Researcher: The target is a DUF4143 domain-containing protein from Pseudomonadota: MEVDFVLESTDRQLIGIEVKAAATVTHDDFRGLKKLQTLTGKRFVSGIVLHDGDQALPFGEGLWAVPFAML
The starting binder is a nanobody: QVQLQESGGGSVQAGGSLRLSCVASGSISNILSMDWYRQAPGKQRELVAGIASRGTTNYGDFVKGRFTISRDNAKNTVYLQMDSLKPEDTAVYYCAAMVLAGGILLPQYWGHGTQVTVSS
Where does it sit?

Modeller: Against target strand residues I15, I48, L57 to G60 and W64, loop residues Q55, A56 and E61, and helical H27 and M70. Numbering is sequential along each chain, with no antibody scheme, and residues are the binder's unless called the target's. Every structure and binding outcome here is computed, not measured.

Researcher: In CDR1, S33 grazes target A56 to P58. In CDR2, T56 hydrogen-bonds to target Q55 and packs against target L57, and in CDR3, L105 contacts target I15. Would S33T/T56Y/L105I be predicted to hold more firmly?

Modeller: No, less firmly. T33 and I105 both make contact, but Y56 gives up threonine's hydrogen bond and packing, merely leaning on target Q55. Neighbouring CDR2 contacts also go, so the ring may be too bulky.

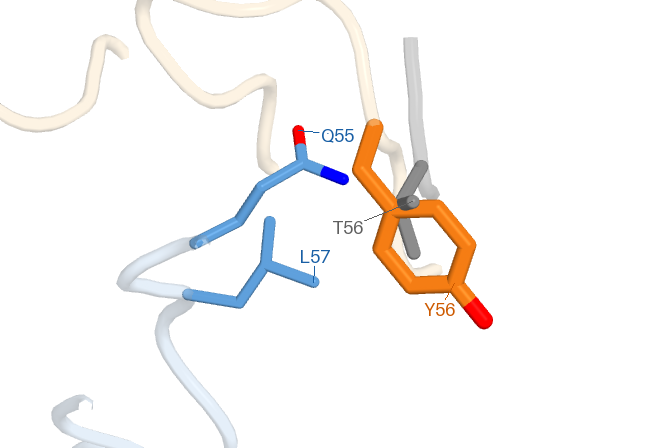
T56Y beside target Q55 and L57, with the old side chain gray, the new one orange and target residues blue. The close-ups each come from a single predicted structure, whose polar contacts are dashed; the text goes by what most predictions agree on, which may be fewer bonds.

Researcher: L32 in CDR1 rests on target A56 and M70, and L106 on target W64. True or false: L32I/L106G costs predicted binding.

Modeller: False; it gains, becoming the best design so far. I32 keeps both partners. G106 leaves the interface, while L105 now meets target W64 and V66. Glycine's flexibility may let CDR3 resettle, though neither change is isolated.

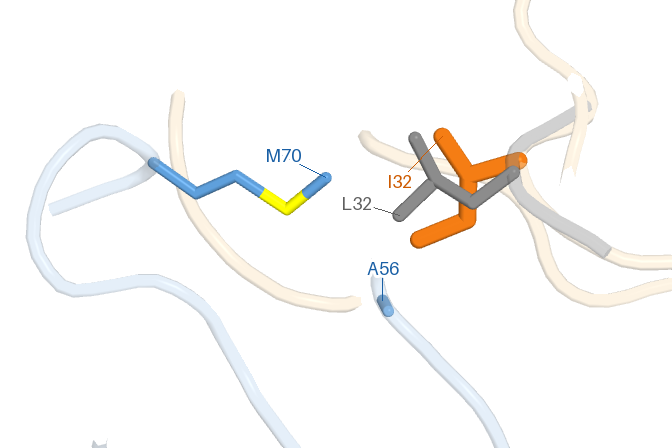
L32I beside target A56 and M70.

Researcher: With L105 now on target W64 and V66, which way does L105P push predicted binding?

Modeller: Downward. Proline keeps both and adds target I48, so the contacts don't explain the loss. Its rigid backbone may strain this version of the loop.

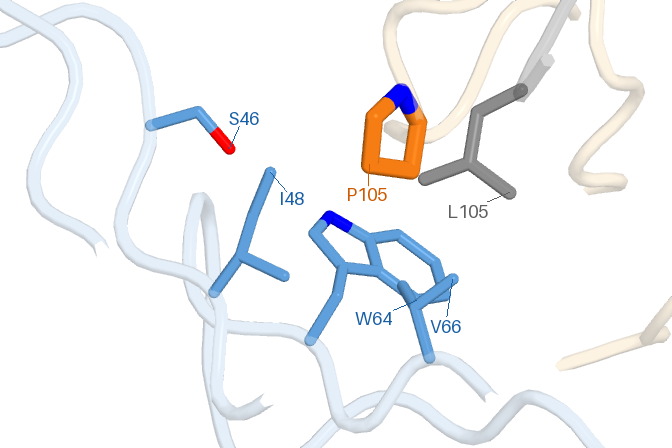
L105P among target S46, I48, W64 and V66.

Researcher: R54 in CDR2 forms a salt bridge with target D54 and meets target Q55 through both packing and a backbone hydrogen bond. Would R54G tighten the modelled grip?

Modeller: No, it loosens greatly. Only the backbone bond survives, and L105 slips off target V66. This design seems to depend on arginine's side chain.

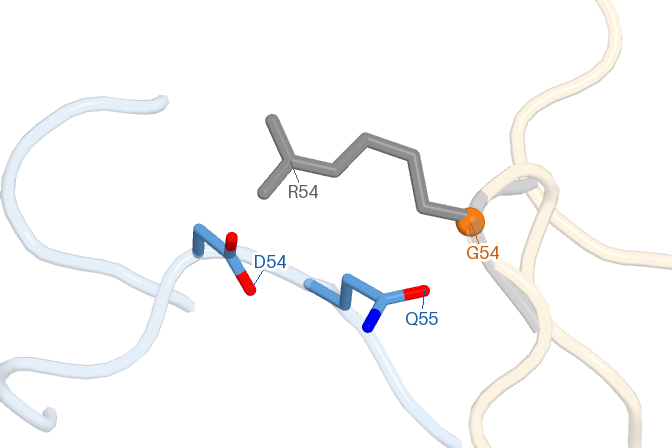
R54G beside target D54 and Q55.

Researcher: G50 in CDR2 brushes target L57 and P58, and L105 still lies on target W64 and V66. True or false: G50S/L105K costs predicted binding.

Modeller: True, heavily, and no reliable pose emerges. Lysine would bring charge onto a hydrophobic patch, and serine may crowd the target strand. Either could be responsible.

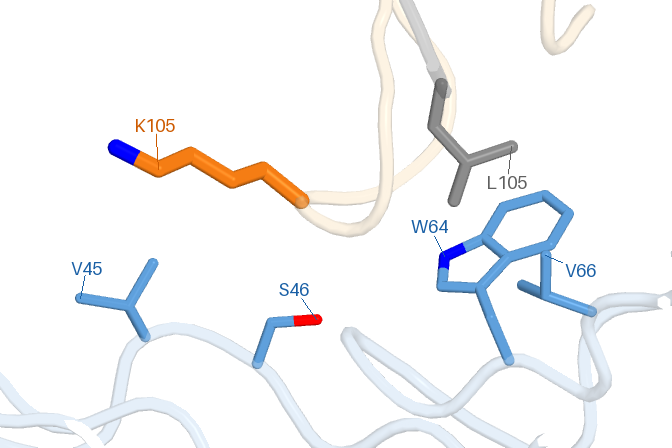
L105K laid onto the earlier design's pose, near target V45, S46, W64 and V66.

Researcher: N58 in CDR2 hydrogen-bonds to the backbone of target P58 and packs against target F59, while R54 pairs with target D54. Where does R54H/N58E take predicted binding?

Modeller: Far downward, leaving the placement uncertain. Histidine is shorter than arginine and mostly neutral, and glutamate cannot donate a hydrogen bond as asparagine does, so both contacts may suffer.

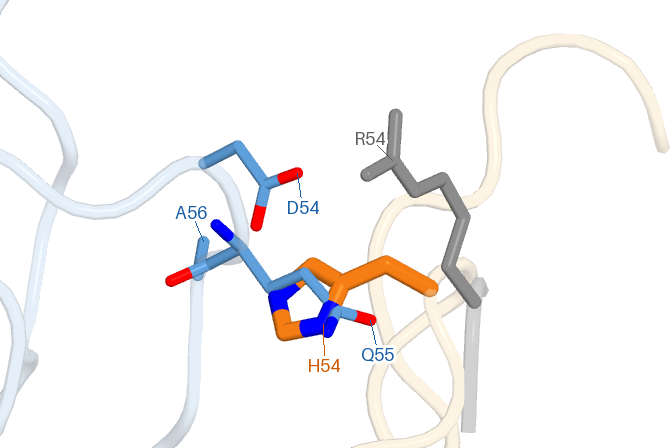
R54H laid onto the earlier design's pose, near target D54, Q55 and A56.

Researcher: Beside N58, Y59 bonds through its backbone to target H27, and L105 covers target W64 and V66. Would N58D/Y59F/L105F hold more firmly in the model?

Modeller: No, much less firmly, with no dependable pose. Aspartate has asparagine's shape but lacks its donor, a plausible cause. The larger F105 might also fit badly.

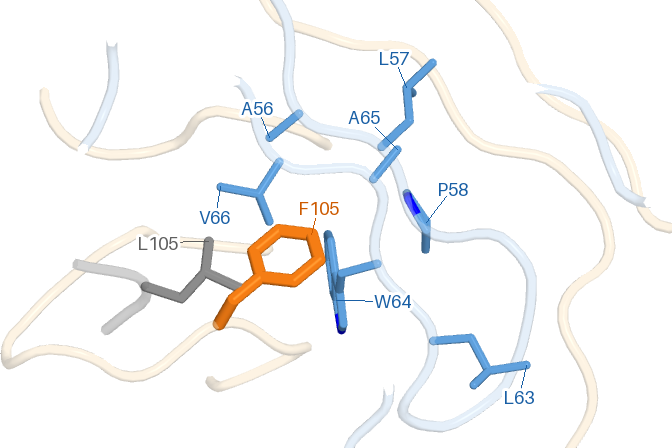
L105F laid onto the earlier design's pose, near target W64, V66 and their neighbours.

Researcher: I32 contacts target A56 and M70, T56 holds target Q55 and L57, and Q108 in CDR3 skims target W64. True or false: I32M/T56P/Q108L costs predicted binding.

Modeller: True, binding is lost. M32 keeps its partners and L108 packs against target W64, but P56 and neighbouring G55 lose their hydrogen bonds to target Q55. Proline has neither a hydroxyl nor a backbone NH, which may outweigh the added packing.

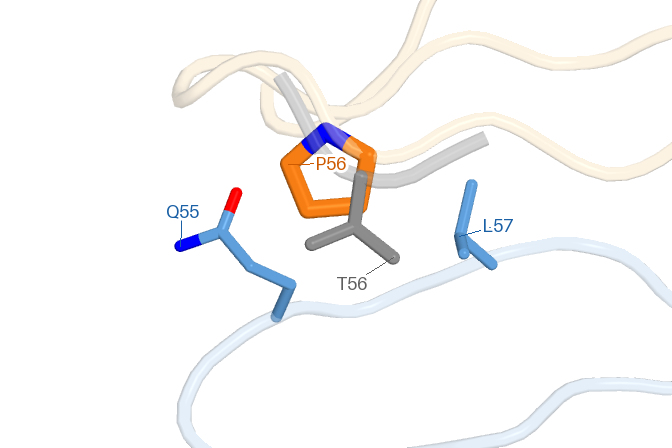
T56P beside target Q55 and L57.

Researcher: S53 in CDR2 only brushes target Q55, and I32 sits on target A56 and M70. Which way does I32L/S53N move predicted binding?

Modeller: Downward. Both positions keep their partners, but L105 leaves target W64 and V66 while other contacts form. That hints that isoleucine helps position CDR3, though N53 could be responsible.

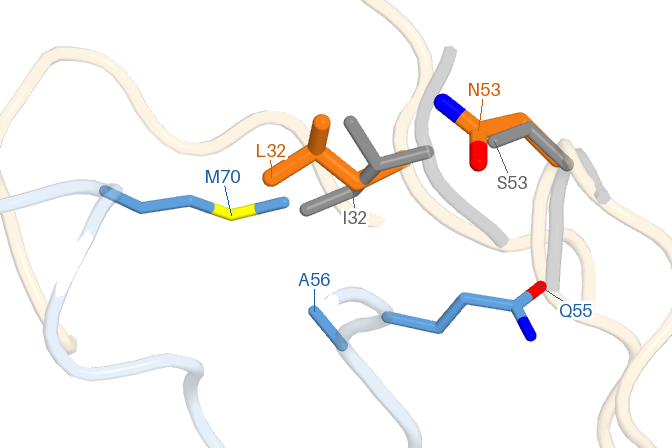
I32L and S53N near target Q55, A56 and M70.

Researcher: S33 lightly touches target A56, P58 and W64, and L100 in CDR3 rests on target M70. Would S33T/L100R be expected to bind more firmly?

Modeller: No, about as firmly, so it isn't kept. T33 packs against target A56, R100 finds no stable partner, and framework D61 gains a salt bridge with target K34. Gains and losses may cancel.

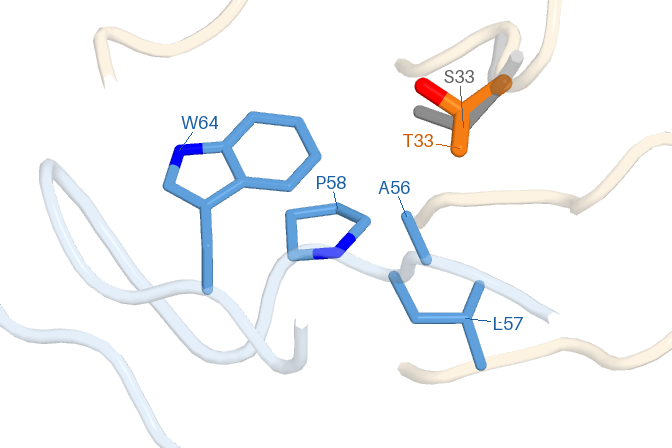
S33T near target A56, L57, P58 and W64.

Researcher: R54 pairs with target D54, and Y59 bonds to target H27. True or false: R54K/Y59N costs predicted binding.

Modeller: False; binding is retained, though the variant isn't carried forward. Lysine preserves the salt bridge, and N59 keeps a backbone bond that needs no ring. D61 also gains polar contacts with target H27 and K34.

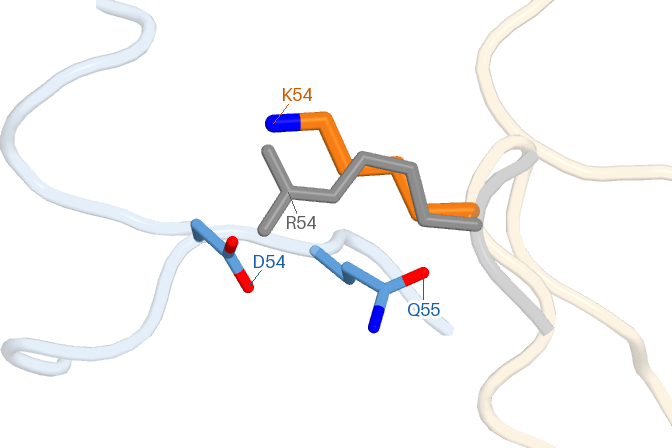
R54K beside target D54 and Q55.

Researcher: D35 in CDR1 packs against target P58, G55 bonds to target Q55, and G103 in CDR3 grazes target M70 and L71. Where does D35A/G55W/G103T send predicted binding?

Modeller: Downward. A35 hardly reaches target P58, W55 and T103 make no lasting contact, and R54 loses target Q55. Tryptophan may distort a turn suited to glycine, but it isn't tested alone.

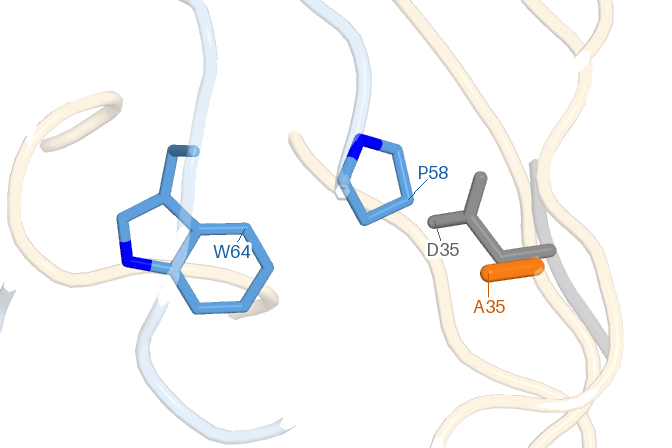
D35A near target P58 and W64.

Researcher: A101 in CDR3 has no consistent target contact. Would A101S give a firmer predicted hold?

Modeller: Yes, and it becomes the best design so far. Serine has no consistent contact either, so the interface offers no explanation. It might influence the loop's shape.

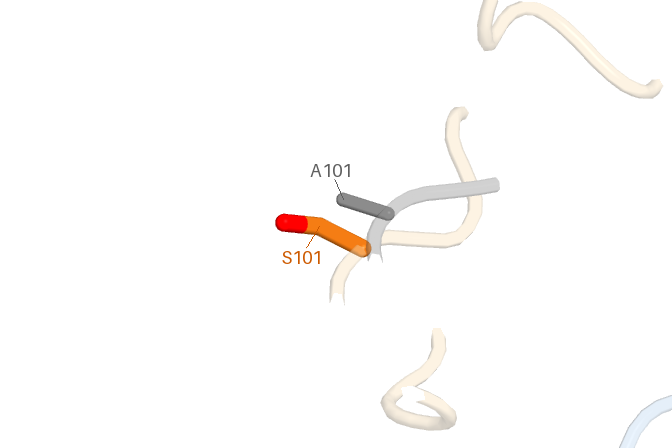
A101S, with no target residue close enough to draw.

Researcher: Now L105 packs against target W64, and S53 still brushes target Q55. True or false: S53N/L105P costs predicted binding.

Modeller: True, a great deal. P105 trades target W64 for target I48 and V66, and S33 loses that tryptophan too. N53 adds no contact. Each change has appeared in a weaker variant before, so both may contribute.

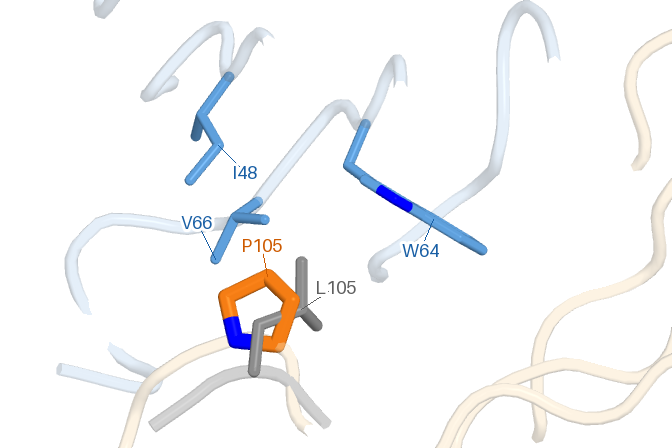
L105P among target I48, W64 and V66.

Researcher: G55 bonds to target Q55, N58 holds target P58 and F59, and Q108 skims target W64. Which way does G55S/N58Q/Q108L push predicted binding?

Modeller: Steeply downward, with no trustworthy pose. Glutamine retains the amide but is longer, so position 58 may need exact reach as well as a donor. Losing glycine at 55 could also matter.

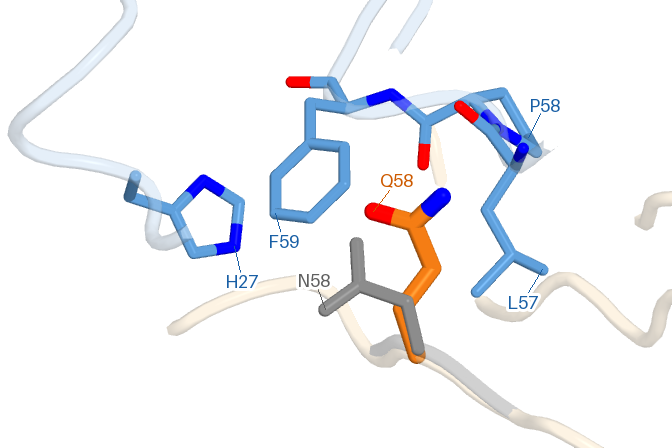
N58Q laid onto the earlier design's pose, near target H27, L57, P58 and F59.

Researcher: A52 in CDR2 nestles against target Q55 and L57. Would A52L hold more firmly in the prediction?

Modeller: No, far less firmly, and the model cannot place it with confidence. Leucine probably overfills the space, pushing CDR2 off the target.

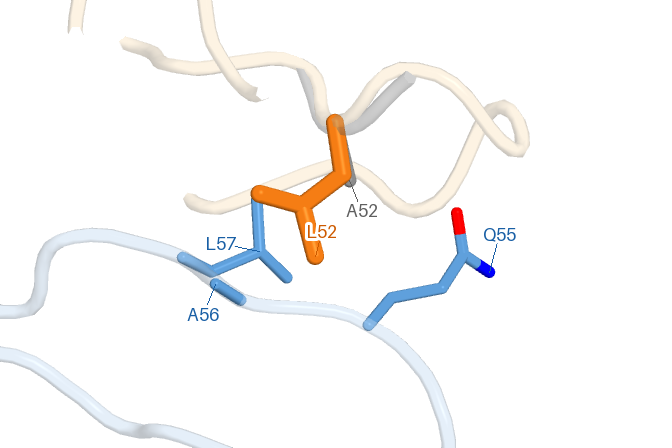
A52L laid onto the earlier design's pose, near target Q55, A56 and L57.

Researcher: R54 pairs with target D54, while M98 and L105 in CDR3 both contact target W64. True or false: R54G/M98A/L105P costs predicted binding.

Modeller: False; it gains, making this the best design so far. G54 keeps its backbone bond, A98 still meets target W64, P105 spans target I48, W64 and V66, and I104 reaches target I15. Since R54G and L105P each hurt alone earlier, context matters and the salt bridge is dispensable here. Smaller A98 may give CDR3 room to settle, but no variant isolates it.

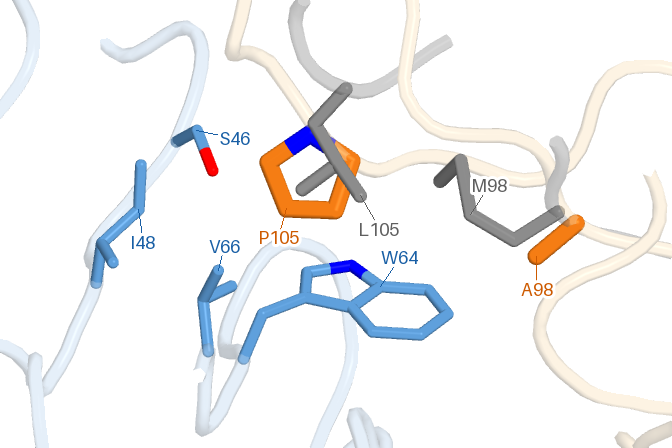
L105P and M98A near target S46, I48, W64 and V66.

Researcher: I51 in CDR2 just grazes target L57. In which direction does I51L push predicted binding?

Modeller: Sharply downward. Leucine touches just as lightly, while I32 loses target A56 and N58 gains target L57. Those shifts hardly explain so large a drop; isoleucine may support CDR2 from within.

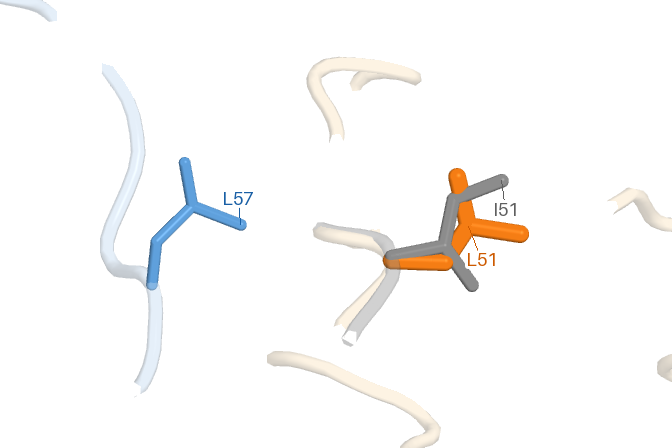
I51L beside target L57.

Researcher: Which design is best overall?

Modeller: The one carrying L32I/R54G/M98A/A101S/L105P/L106G, with a confidently modelled interface and far better predicted binding than the start: QVQLQESGGGSVQAGGSLRLSCVASGSISNIISMDWYRQAPGKQRELVAGIASGGTTNYGDFVKGRFTISRDNAKNTVYLQMDSLKPEDTAVYYCAAAVLSGGIPGPQYWGHGTQVTVSS

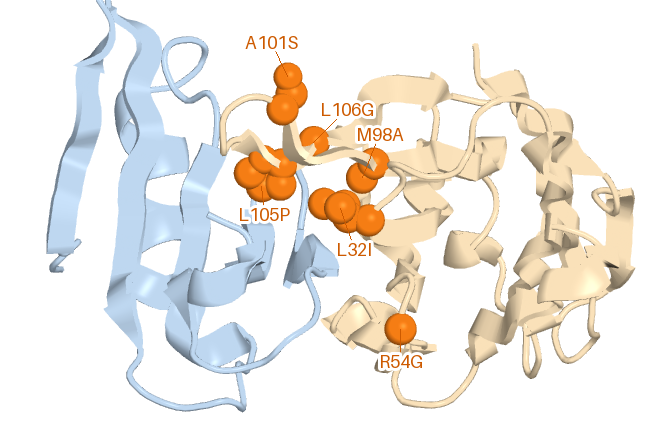
The final complex, target pale blue and binder pale orange, with side chains that differ from the start as orange spheres.

Researcher: So what does this target want from a binder?

Modeller: The predictions favor a compact CDR2 along target Q55 to F59: small A52, I51 beside it, backbone bonds from positions 54 and 55, threonine's hydroxyl at 56 and asparagine's short amide at 58. They also favor nonpolar cover on target I15, I48, W64, V66 and M70, supplied by I32, A98, L100, I104 and P105. Unchanged R45 pairs with target E61, and L47 covers target P58 to G60.

They disfavor leucine at 51 or 52. Judging from combined changes only, they also discourage bulk at 55 or 56, proline at 56, acidic or longer residues at 58, asparagine at 53 and charge at 105. Position 54 favors a long positive side chain in the earlier designs, and G54 and P105 come out ahead only together, alongside A98 and S101.